Reading an antibody interface on a YgiT-type zinc finger protein

The surface this antibody covers is a largely nonpolar patch, formed by stretches from near both ends of the target sequence. The target is a YgiT-type zinc finger protein from Xaviernesmea rhizosphaerae, and the binder is an Fv with a heavy chain (HC) and a light chain (LC). All structures and outcomes here are computed predictions, untested by experiment.

Target sequence: MLAKAPRLSTANEFGALIRVRCHGCRTRRHYRPLDLIAVFDNIPVLDLAPRFRCQKCSSAEFVQAEIWLPWPNEWPGLEIRELVRVDTVRRPVWKDVKV

Starting design: VH: EVKLHQSGAELVNPGASVKISCKAPGYTSDVLIIEWVKQRPGHGLEWIGEIFIQLGVINYNEKFKDKATFTADTSSNTAYMQLSSLTSDDSAVYYCAKRPEFYWGQGTTVTVSS VL: DIELTQSPSSMYASLGERVTITCKASQDIGGYLNWFQQKPGKSPKTLIYHANKLNDGVPSRFSGSGSGQDYSLIISSLEFEDMGIYYCLQLYSPPPTFGGGTKLELK

The predicted pose of the binder on its target:
């Protein structure tokens, strides 16, 4: 057994992708690890599944994330969900003080 | 250059198991993919499978999935291959190699007694 | 599985001669082909990876060419140390597979 669960950065160093699947609706998506780091920071791959919701499943189906390194014959035509940007919004936090 | 060192030759009885090691001493990269290859006269070279040491991902050749079991020790950059239920067909030289260039280990000869 | 057919299966050549060894794949493998040499009693040594890239420490007299299904290993001027068996290996589609080898001997 590995000393610790592999992180997104380790998957990136191997040139791997992250496959996120919904078992209920049999959908799957492929992500670049660097894109997921930009969204969630450099977390373990095991911690990704709770961060995703299946958009097509009407029931409470379990989402699974796994590391996948495609063989060269699998790369052509592969669909990747690509990060466009991460938006930042201002959210003020106030407190009352007595002068 | 990666230097791969394999464990020594094995003489074993039919039905037994053997565990071969492949170590990359001094290797400091966080990316180590170890390939296992079988070579015997008259049968050429056969890919057994691979292990992504730091990821724990394992890919077996379907032909060997019931014969070989891969493990690894990430802290020592050592990969292991266990061969089970040995028969005379398992007598061979077994190599490890580091992908992508296939830097090869020195080989481990396994001889299954008749 | 992708089959690799090497030609010739064996050959004799003289010192200084240009040697060409071929490897034909049963389908297009996109240049994901390695060449390696094995001397009797020794472990393999990779010469060329990704069809035409010379591995570190390999003499420049070795080169690789080809694309699609057809690949060649070329030794521009044969030396004594080049005797041995040469293999091709495809890394395009699982399982990786090996050619049958080409035995190169001095005349």
């Amino acid at each position: 057994m590995l000393a610790k669960a592999p992180r997104l950065s380790t998957a990136n160093e191997f040139g791997a992708l992250i496959r996120v699947r919904c078992h209920g609706c049999r959908t799957r998506r492929h992500y670049r690890p660097l894109d997921l780091i930009a969204v969630f920071d450099n977390i373990p791959v095991l911690d990704l599944a709770p961060r995703f919701r299946c958009q097509k499943c009407s029931s409470a189906e379990f989402v699974q994330a796994e590391i996948w390194l495609p063989w060269p014959n699998e790369w052509p035509g592969l669909e990747i969900r690509e990060l466009v940007r991460v938006d930042t919004v201002r959210r003020p936090v106030w407190k009352d003080v007595k002068v | 250059e990666v230097k791969l060192h394999q464990s020594g030759a094995e003489l074993v009885n039919p039905g037994a198991s053997v565990k071969i090691s492949c170590k990359a001493p001094g290797y400091t990269s966080d990316v180590l993919i170890i390939e296992w290859v079988k070579q015997r006269p008259g049968h050429g070279l056969e890919w057994i499978g691979e292990i992504f040491i730091q990821l724990g991902v394992i890919n077996y050749n379907e032909k060997f999935k019931d014969k070989a079991t891969f493990t690894a020790d990430t802290s020592s950059n050592t990969a292991y291959m266990q061969l089970s239920s040995l028969t005379s067909d398992d007598s061979a030289v077994y190599y490890c190699a580091k992908r992508p260039e296939f830097y090869w280990g020195q080989g481990t000869t396994v001889t299954v007694s008749s | 599985d992708i089959e690799l057919t090497q030609s010739p299966s064996s050959m004799y050549a003289s010192l200084g001669e240009r040697v060409t060894i071929t490897c034909k794949a049963s389908q297009d493998i996109g240049g994901y082909l390695n060449w390696f040499q094995q001397k009797p009693g020794k472990s393999p040594k990779t010469l060329i990876y990704h069809a035409n890239k010379l591995n570190d420490g390999v003499p420049s007299r070795f080169s690789g060419s080809g694309s699609g299904q057809d690949y060649s290993l070329i030794i521009s001027s044969l030396e004594f140390e080049d005797m041995g068996i040469y293999y091709c290996l495809q890394l395009y589609s699982p399982p990786p597979t090996f050619g049958g080898g080409t035995k190169l001997e001095l005349k």

Numbering runs sequentially along each chain, without an antibody scheme. Binder residues carry HC or LC, and unprefixed residues are the target's. At the start, the first two HC binding loops gather around Phe14, while the LC loops meet Trp71, Pro72 and Asn73. Each variant is built on the running best, initially this design.

Are HC G56S and LC Y92K bad news for binding?

Prediction: Yes, very bad news. LC Tyr92 originally rests against Pro72 and Asn73, with a backbone hydrogen bond to Asn73, while HC Gly56 has no stable partner. The variant cannot be placed reliably on the target, so contacts cannot show which change is responsible.

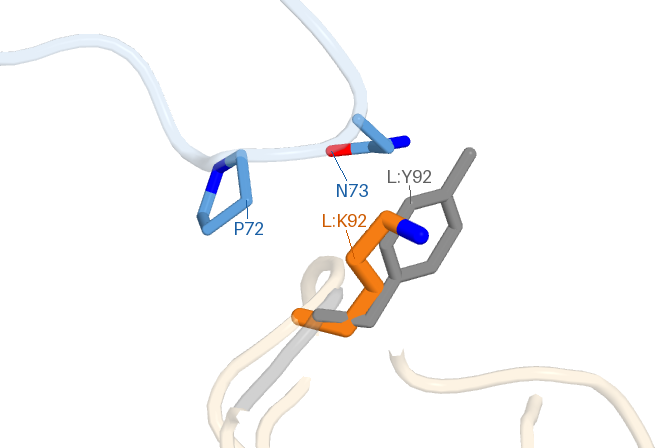
LC Y92K beside Pro72 and Asn73, with the old side chain gray, the new one orange and target residues blue. Dashes in these pictures mark polar contacts in a single prediction; only those that persist from model to model count as bonds in the text.

Should the LC P96A variant bind worse than the running best?

Prediction: No, about the same, and it is not kept. Alanine meets Trp71 as proline does, suggesting that either small nonpolar residue serves. HC Glu50 gains a hydrogen bond to Trp71 and HC Val57 reaches Ile67, without a net benefit.

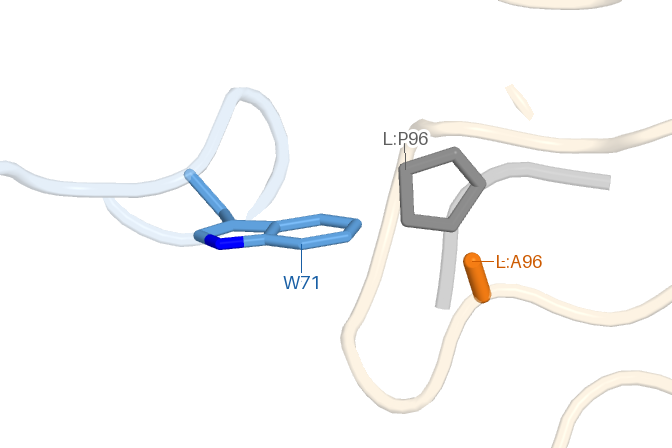
LC P96A beside Trp71.

Is the variant with HC G56S, LC Y92R and LC S93F better, worse or the same?

Prediction: Far worse. It replaces both the tyrosine lying against Pro72 and the serine hydrogen-bonded to Asn73, and no dependable binding arrangement emerges. Like the first variant, it combines HC Ser56 with a positive charge at LC 92, so both remain suspects.

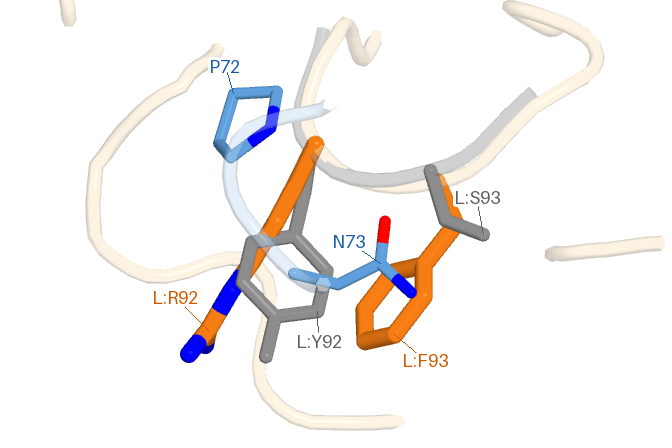
LC Y92R and LC S93F beside Pro72 and Asn73.

Suppose HC D30E, HC L32Y and LC Y92P are introduced. What happens to binding?

Prediction: It probably weakens greatly, and the new contacts are uncertain. HC Glu30 retains a negative charge where the aspartate sits near Glu13, and HC Tyr32 adds bulk where leucine only grazes Phe14. Proline at LC 92 may distort the backbone that bonds to Asn73.

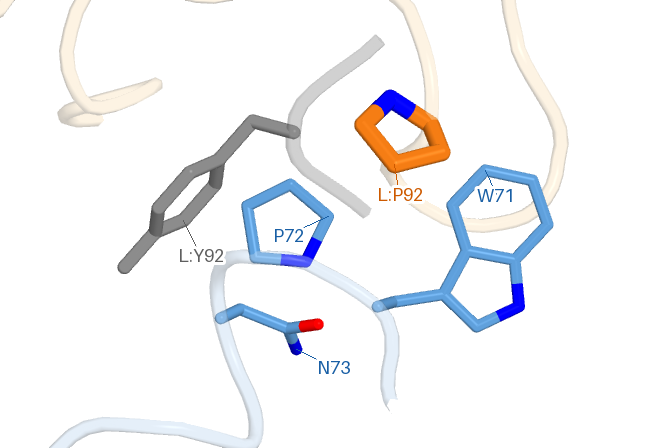
LC Y92P near Trp71, Pro72 and Asn73, with the variant overlaid on the earlier pose.

What is the effect of HC D30H and LC Y92T on binding?

Prediction: Neutral, so the starting design stays. HC His30 touches Glu13 without the former like-charge pairing. LC Thr92 keeps the backbone bond to Asn73 but loses the tyrosine's packing, and LC Ser93 loses its hydrogen bond. Gains and losses may cancel, or each may matter little.

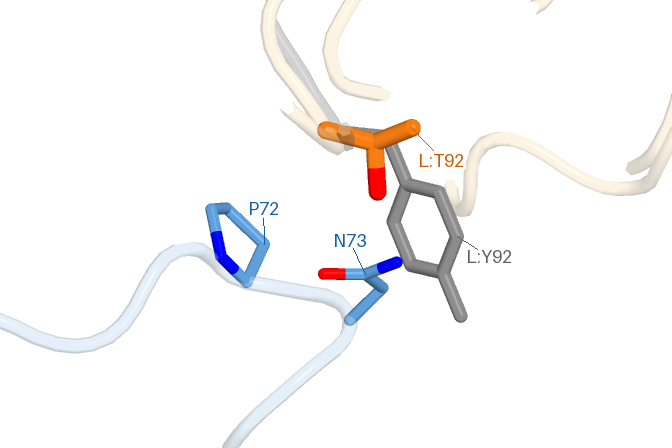
LC Y92T beside Pro72 and Asn73.

Is HC V31P expected to strengthen or weaken binding?

Prediction: To strengthen it, and this becomes the running best. Valine contacts Glu13 and Phe14, whereas proline keeps only Phe14. HC Val57 gains Ile67, and HC Leu55 leaves Pro6. Proline's nonpolar ring suits an aromatic neighbour and may steady the loop, though the contacts alone do not establish why it helps.

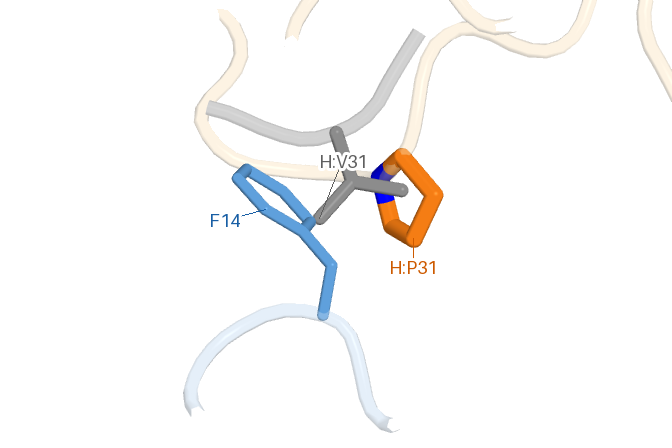
HC V31P beside Phe14, with the old binder overlaid on the new pose.

Are LC Y32N, LC Y92H and LC S93V bad news for binding?

Prediction: Yes, they are. LC Asn32 still meets Pro72, and LC His92 preserves the contacts of the tyrosine it replaces. LC Val93 touches Asn73 but lacks the serine's hydrogen bond. That loss, or the smaller surfaces offered to Pro72, could explain the decline.

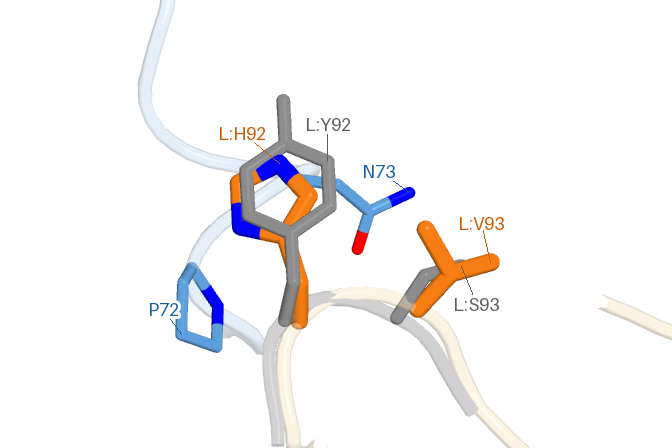
LC Y92H and LC S93V beside Pro72 and Asn73.

Should the variant with HC P31L, HC G56Y and LC Y32M bind worse than the running best?

Prediction: Yes, worse. HC Leu31 reaches Glu13 as well as Phe14, and LC Met32 maintains contact with Pro72. HC Tyr56 finds no lasting partner where glycine skims Leu2, so its bulk seems to buy nothing. The contacts identify no clear culprit.

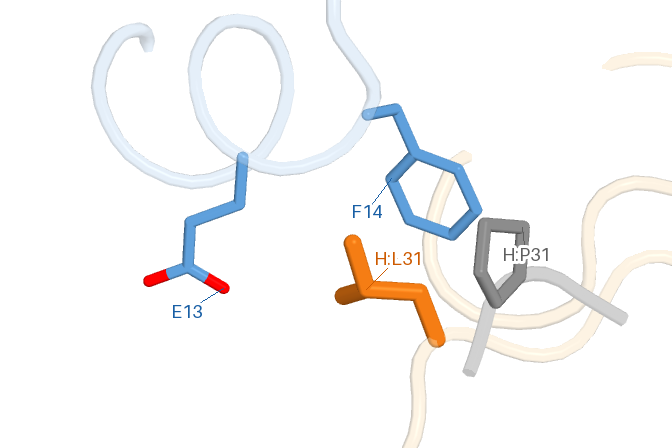
HC P31L beside Glu13 and Phe14.

Is the variant with HC I53T and LC Y92R better, worse or the same?

Prediction: Far worse. HC 53 stays marginal, exchanging a faint touch on Leu2 for one on Phe14. LC Arg92 holds Asn73 but loses Pro72. An earlier threonine variant tolerates that loss, so arginine's charge or length, or an effect of HC Thr53 on its loop, is a likelier cause.

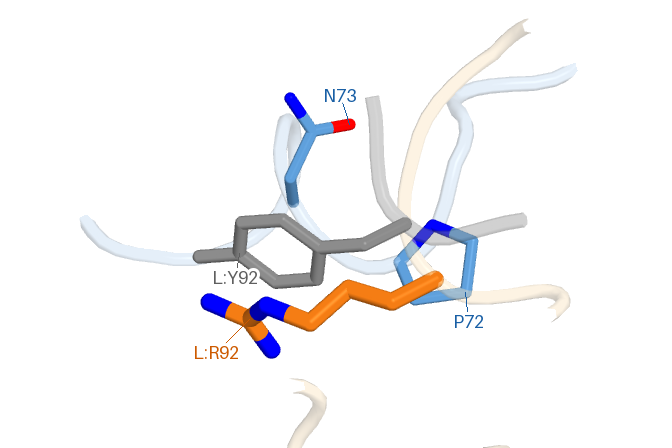
LC Y92R beside Pro72 and Asn73.

Suppose HC L55D and HC R99V are introduced. What happens to binding?

Prediction: It probably weakens sharply, with no trustworthy placement on the target. HC Leu55 normally nestles among Thr10, Phe14 and Ile67, and HC Arg99 lies against Trp71. Burying aspartate's charge among mostly nonpolar neighbours is plausibly costly, although losing the arginine may contribute.

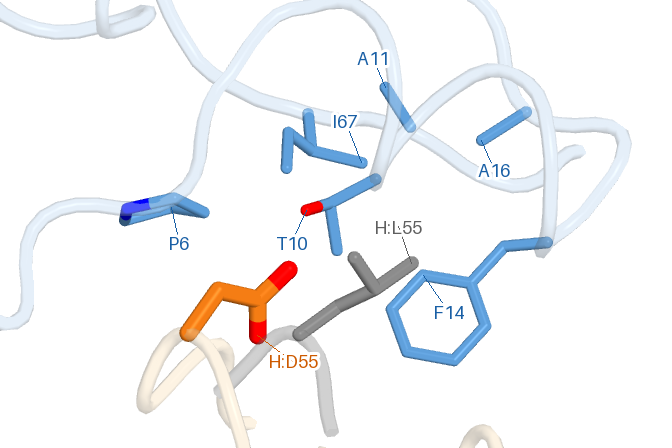
HC L55D among Pro6, Thr10, Ala11, Phe14, Ala16 and Ile67.

What is the effect of HC S29N, HC L55Y and HC N59S on binding?

Prediction: Unfavourable, and the binder shifts. HC Tyr55 keeps Ile67 but trades Thr10 and Phe14 for Leu46 and Glu66. HC Asn29 brushes Ala3 through Pro6 and Thr10 instead of Phe14, while HC Ser59, HC Trp47 and HC Glu50 are parted from Trp71. Tyrosine may be too large for the leucine's niche.

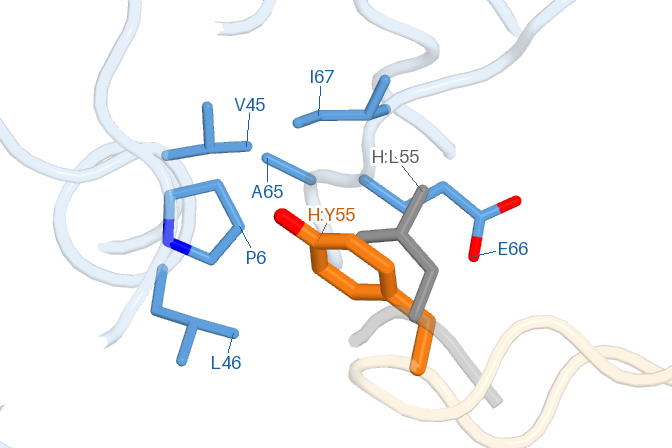
HC L55Y near Pro6, Leu46, Glu66 and Ile67, with the old binder overlaid on the new pose.

Are HC I53L, HC G56M and LC Y92T expected to strengthen or weaken binding?

Prediction: Neither, and the running best stands. Both HC positions give up faint contact with Leu2, and HC Met56 settles against Ala3. LC Thr92 again retains only the backbone bond to Asn73, suggesting that the tyrosine ring is dispensable in some settings.

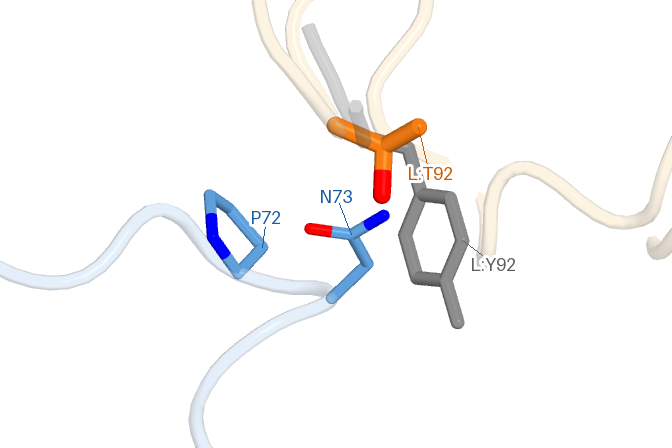
LC Y92T beside Pro72 and Asn73.

Are HC G56L and LC P94K bad news for binding?

Prediction: No, good news, and both join the running best. HC Leu56 skirts Ala3, Lys4 and Pro6, while LC Lys94 takes over proline's contact with Trp71. That tryptophan loses HC Trp47 but gains LC Leu91 and a hydrogen bond from HC Glu50. Lysine's long chain can lie along an aromatic ring and may improve the fit, but neither change is tested alone.

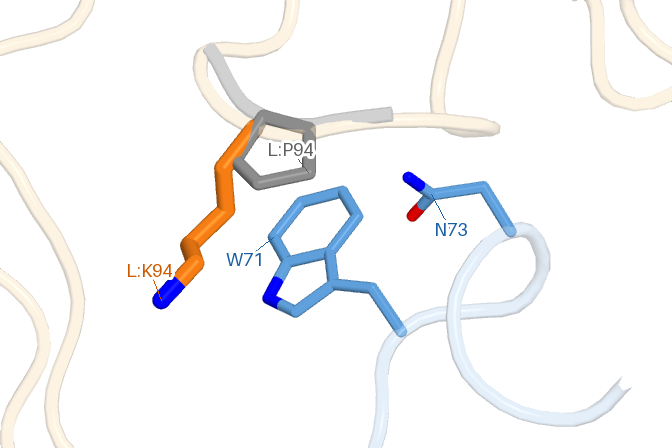
LC P94K beside Trp71 and Asn73.

Should the variant with HC F52V, LC K94P and LC P96G bind worse than the running best?

Prediction: Yes, worse. HC Phe52 spans Phe14 and Leu69, whereas valine scarcely reaches Leu69. LC Pro94 still meets Trp71, but LC Gly96 hardly does, and HC Arg99 leaves that ring as HC Trp47 returns. Shrinking these side chains probably loosens both halves of the interface.

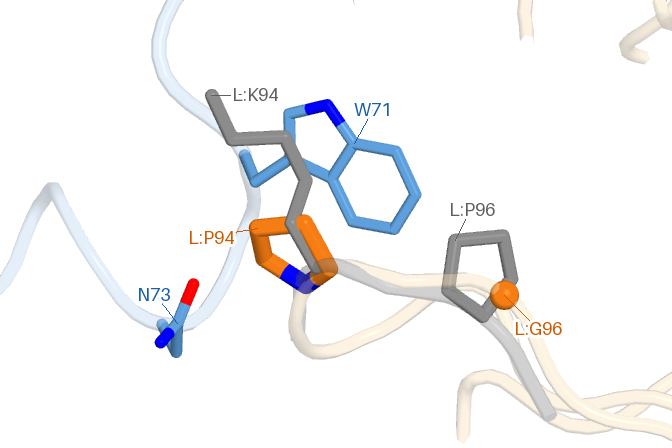
LC K94P and LC P96G beside Trp71 and Asn73.

Is the variant with HC P31L, HC F52L and LC L91H better, worse or the same?

Prediction: Better, and all three changes are carried forward. HC Leu31 keeps Phe14, HC Leu52 keeps Leu69 but releases Phe14, and LC His91 only grazes Trp71 and Pro72. HC Leu56 now rests on Pro6 and HC Trp47 regains Trp71, while the hydrogen bonds from HC Glu50 and LC Ser93 disappear. Improved nonpolar fit may outweigh those bonds. HC Leu31 also appears in an earlier losing variant, so it earns no separate credit.

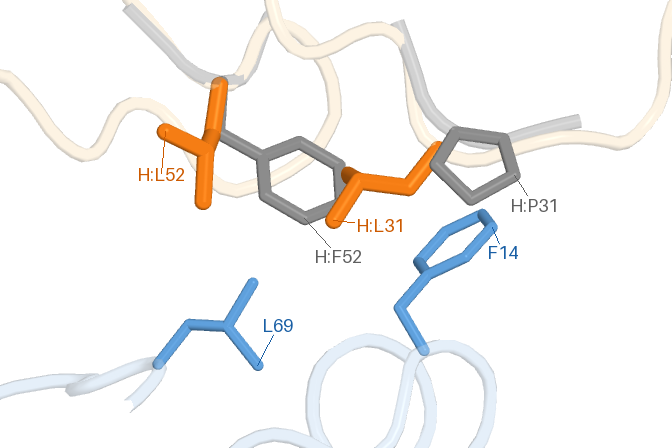
HC F52L and HC P31L beside Phe14 and Leu69.

Suppose HC L52N and LC Y92G are introduced. What happens to binding?

Prediction: It probably weakens a great deal. HC Asn52 abandons Leu69 and only brushes Phe14, and HC Leu56 slips off Pro6. LC Gly92 keeps the backbone bond but none of the tyrosine's packing. A polar residue likely suits Leu69 poorly, and glycine may make the LC loop too flexible.

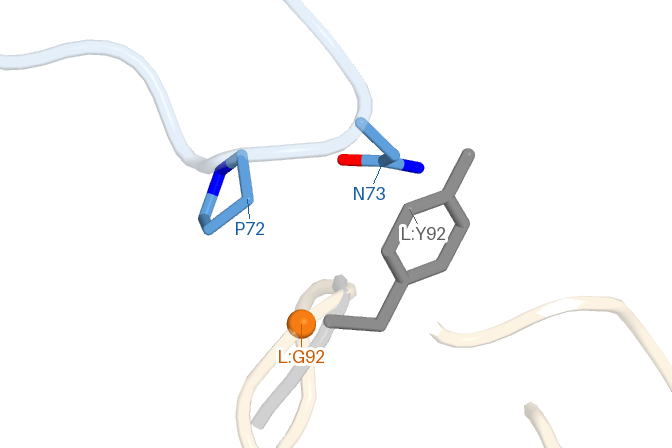
LC Y92G beside Pro72 and Asn73.

What is the effect of HC L31M, HC L55Y and LC Y92T on binding?

Prediction: Strongly unfavourable, leaving the binder's position unresolved. Both replaced leucines contact Phe14 in the running best. Since LC Thr92 appears in neutral variants and HC Tyr55 in a losing one, suspicion falls mainly on crowding at HC 55, though HC Met31 is not cleared.

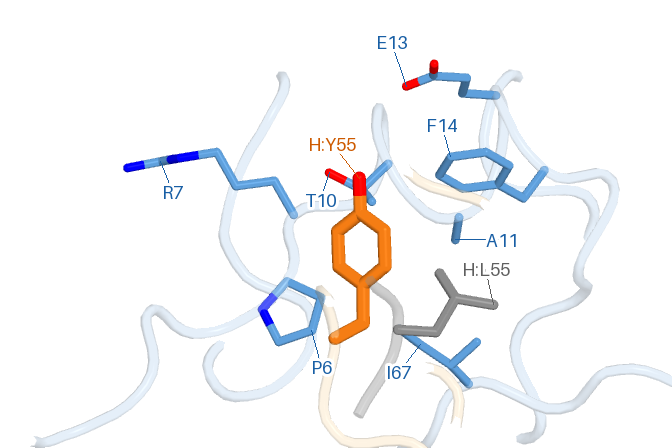
HC L55Y near Pro6, Thr10, Phe14 and Ile67, with the variant overlaid on the earlier pose.

Are HC S29G, HC L31V and HC L56I expected to strengthen or weaken binding?

Prediction: To weaken it. HC Gly29 loses a faint touch on Phe14, and HC Ile56 gives up Pro6, merely skimming Ala3. HC Val31 meets Glu13 as well as Phe14, and HC Asp30 again approaches Glu13. Charge repulsion and the lost Pro6 contact are both plausible costs.

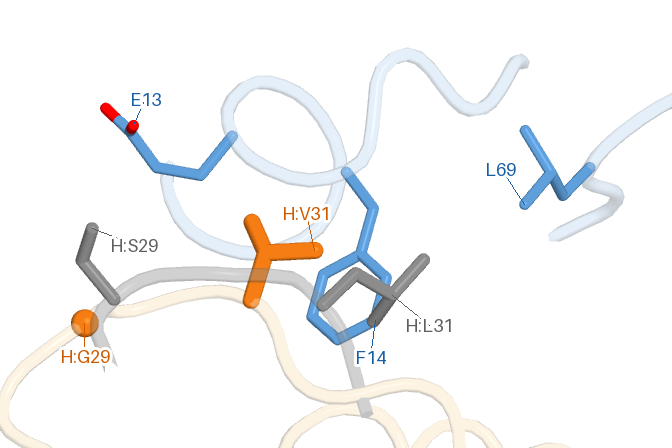
HC L31V and HC S29G beside Glu13, Phe14 and Leu69.

The overall best design carries HC V31L, HC F52L, HC G56L, LC L91H and LC P94K. It is predicted to bind far better than the start, and its interface is modelled with confidence.

Final design: VH: EVKLHQSGAELVNPGASVKISCKAPGYTSDLLIIEWVKQRPGHGLEWIGEILIQLLVINYNEKFKDKATFTADTSSNTAYMQLSSLTSDDSAVYYCAKRPEFYWGQGTTVTVSS VL: DIELTQSPSSMYASLGERVTITCKASQDIGGYLNWFQQKPGKSPKTLIYHANKLNDGVPSRFSGSGSGQDYSLIISSLEFEDMGIYYCLQHYSKPPTFGGGTKLELK

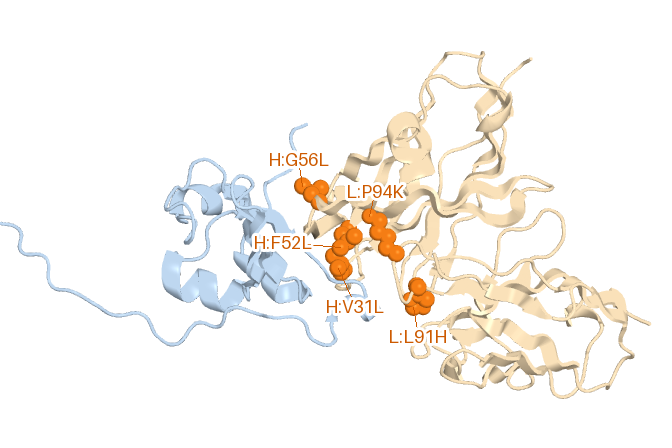
The final complex, with the target pale blue, the binder pale orange and side chains that differ from the start as orange spheres.

The predictions favour nonpolar side chains of moderate size around Phe14 and its neighbours: leucine at HC 55 against Thr10, Phe14 and Ile67, at HC 52 against Leu69, and at HC 56 against Pro6, with leucine or proline at HC 31. They also favour enclosing Trp71 with HC Trp47, HC Glu50, HC Arg99, LC Lys94 and proline or alanine at LC 96. LC Tyr32 and LC Tyr92 cover Pro72, and LC 92 bonds through its backbone to Asn73, a role threonine can also fill.

Most changes come in groups, so the warnings are inferences. The predictions disfavour charge or a large ring at HC 55, a short or polar residue at HC 52, and lysine, arginine, proline or glycine at LC 92. They also argue against serine at HC 56, glycine at LC 96, and bringing HC Asp30 close to Glu13.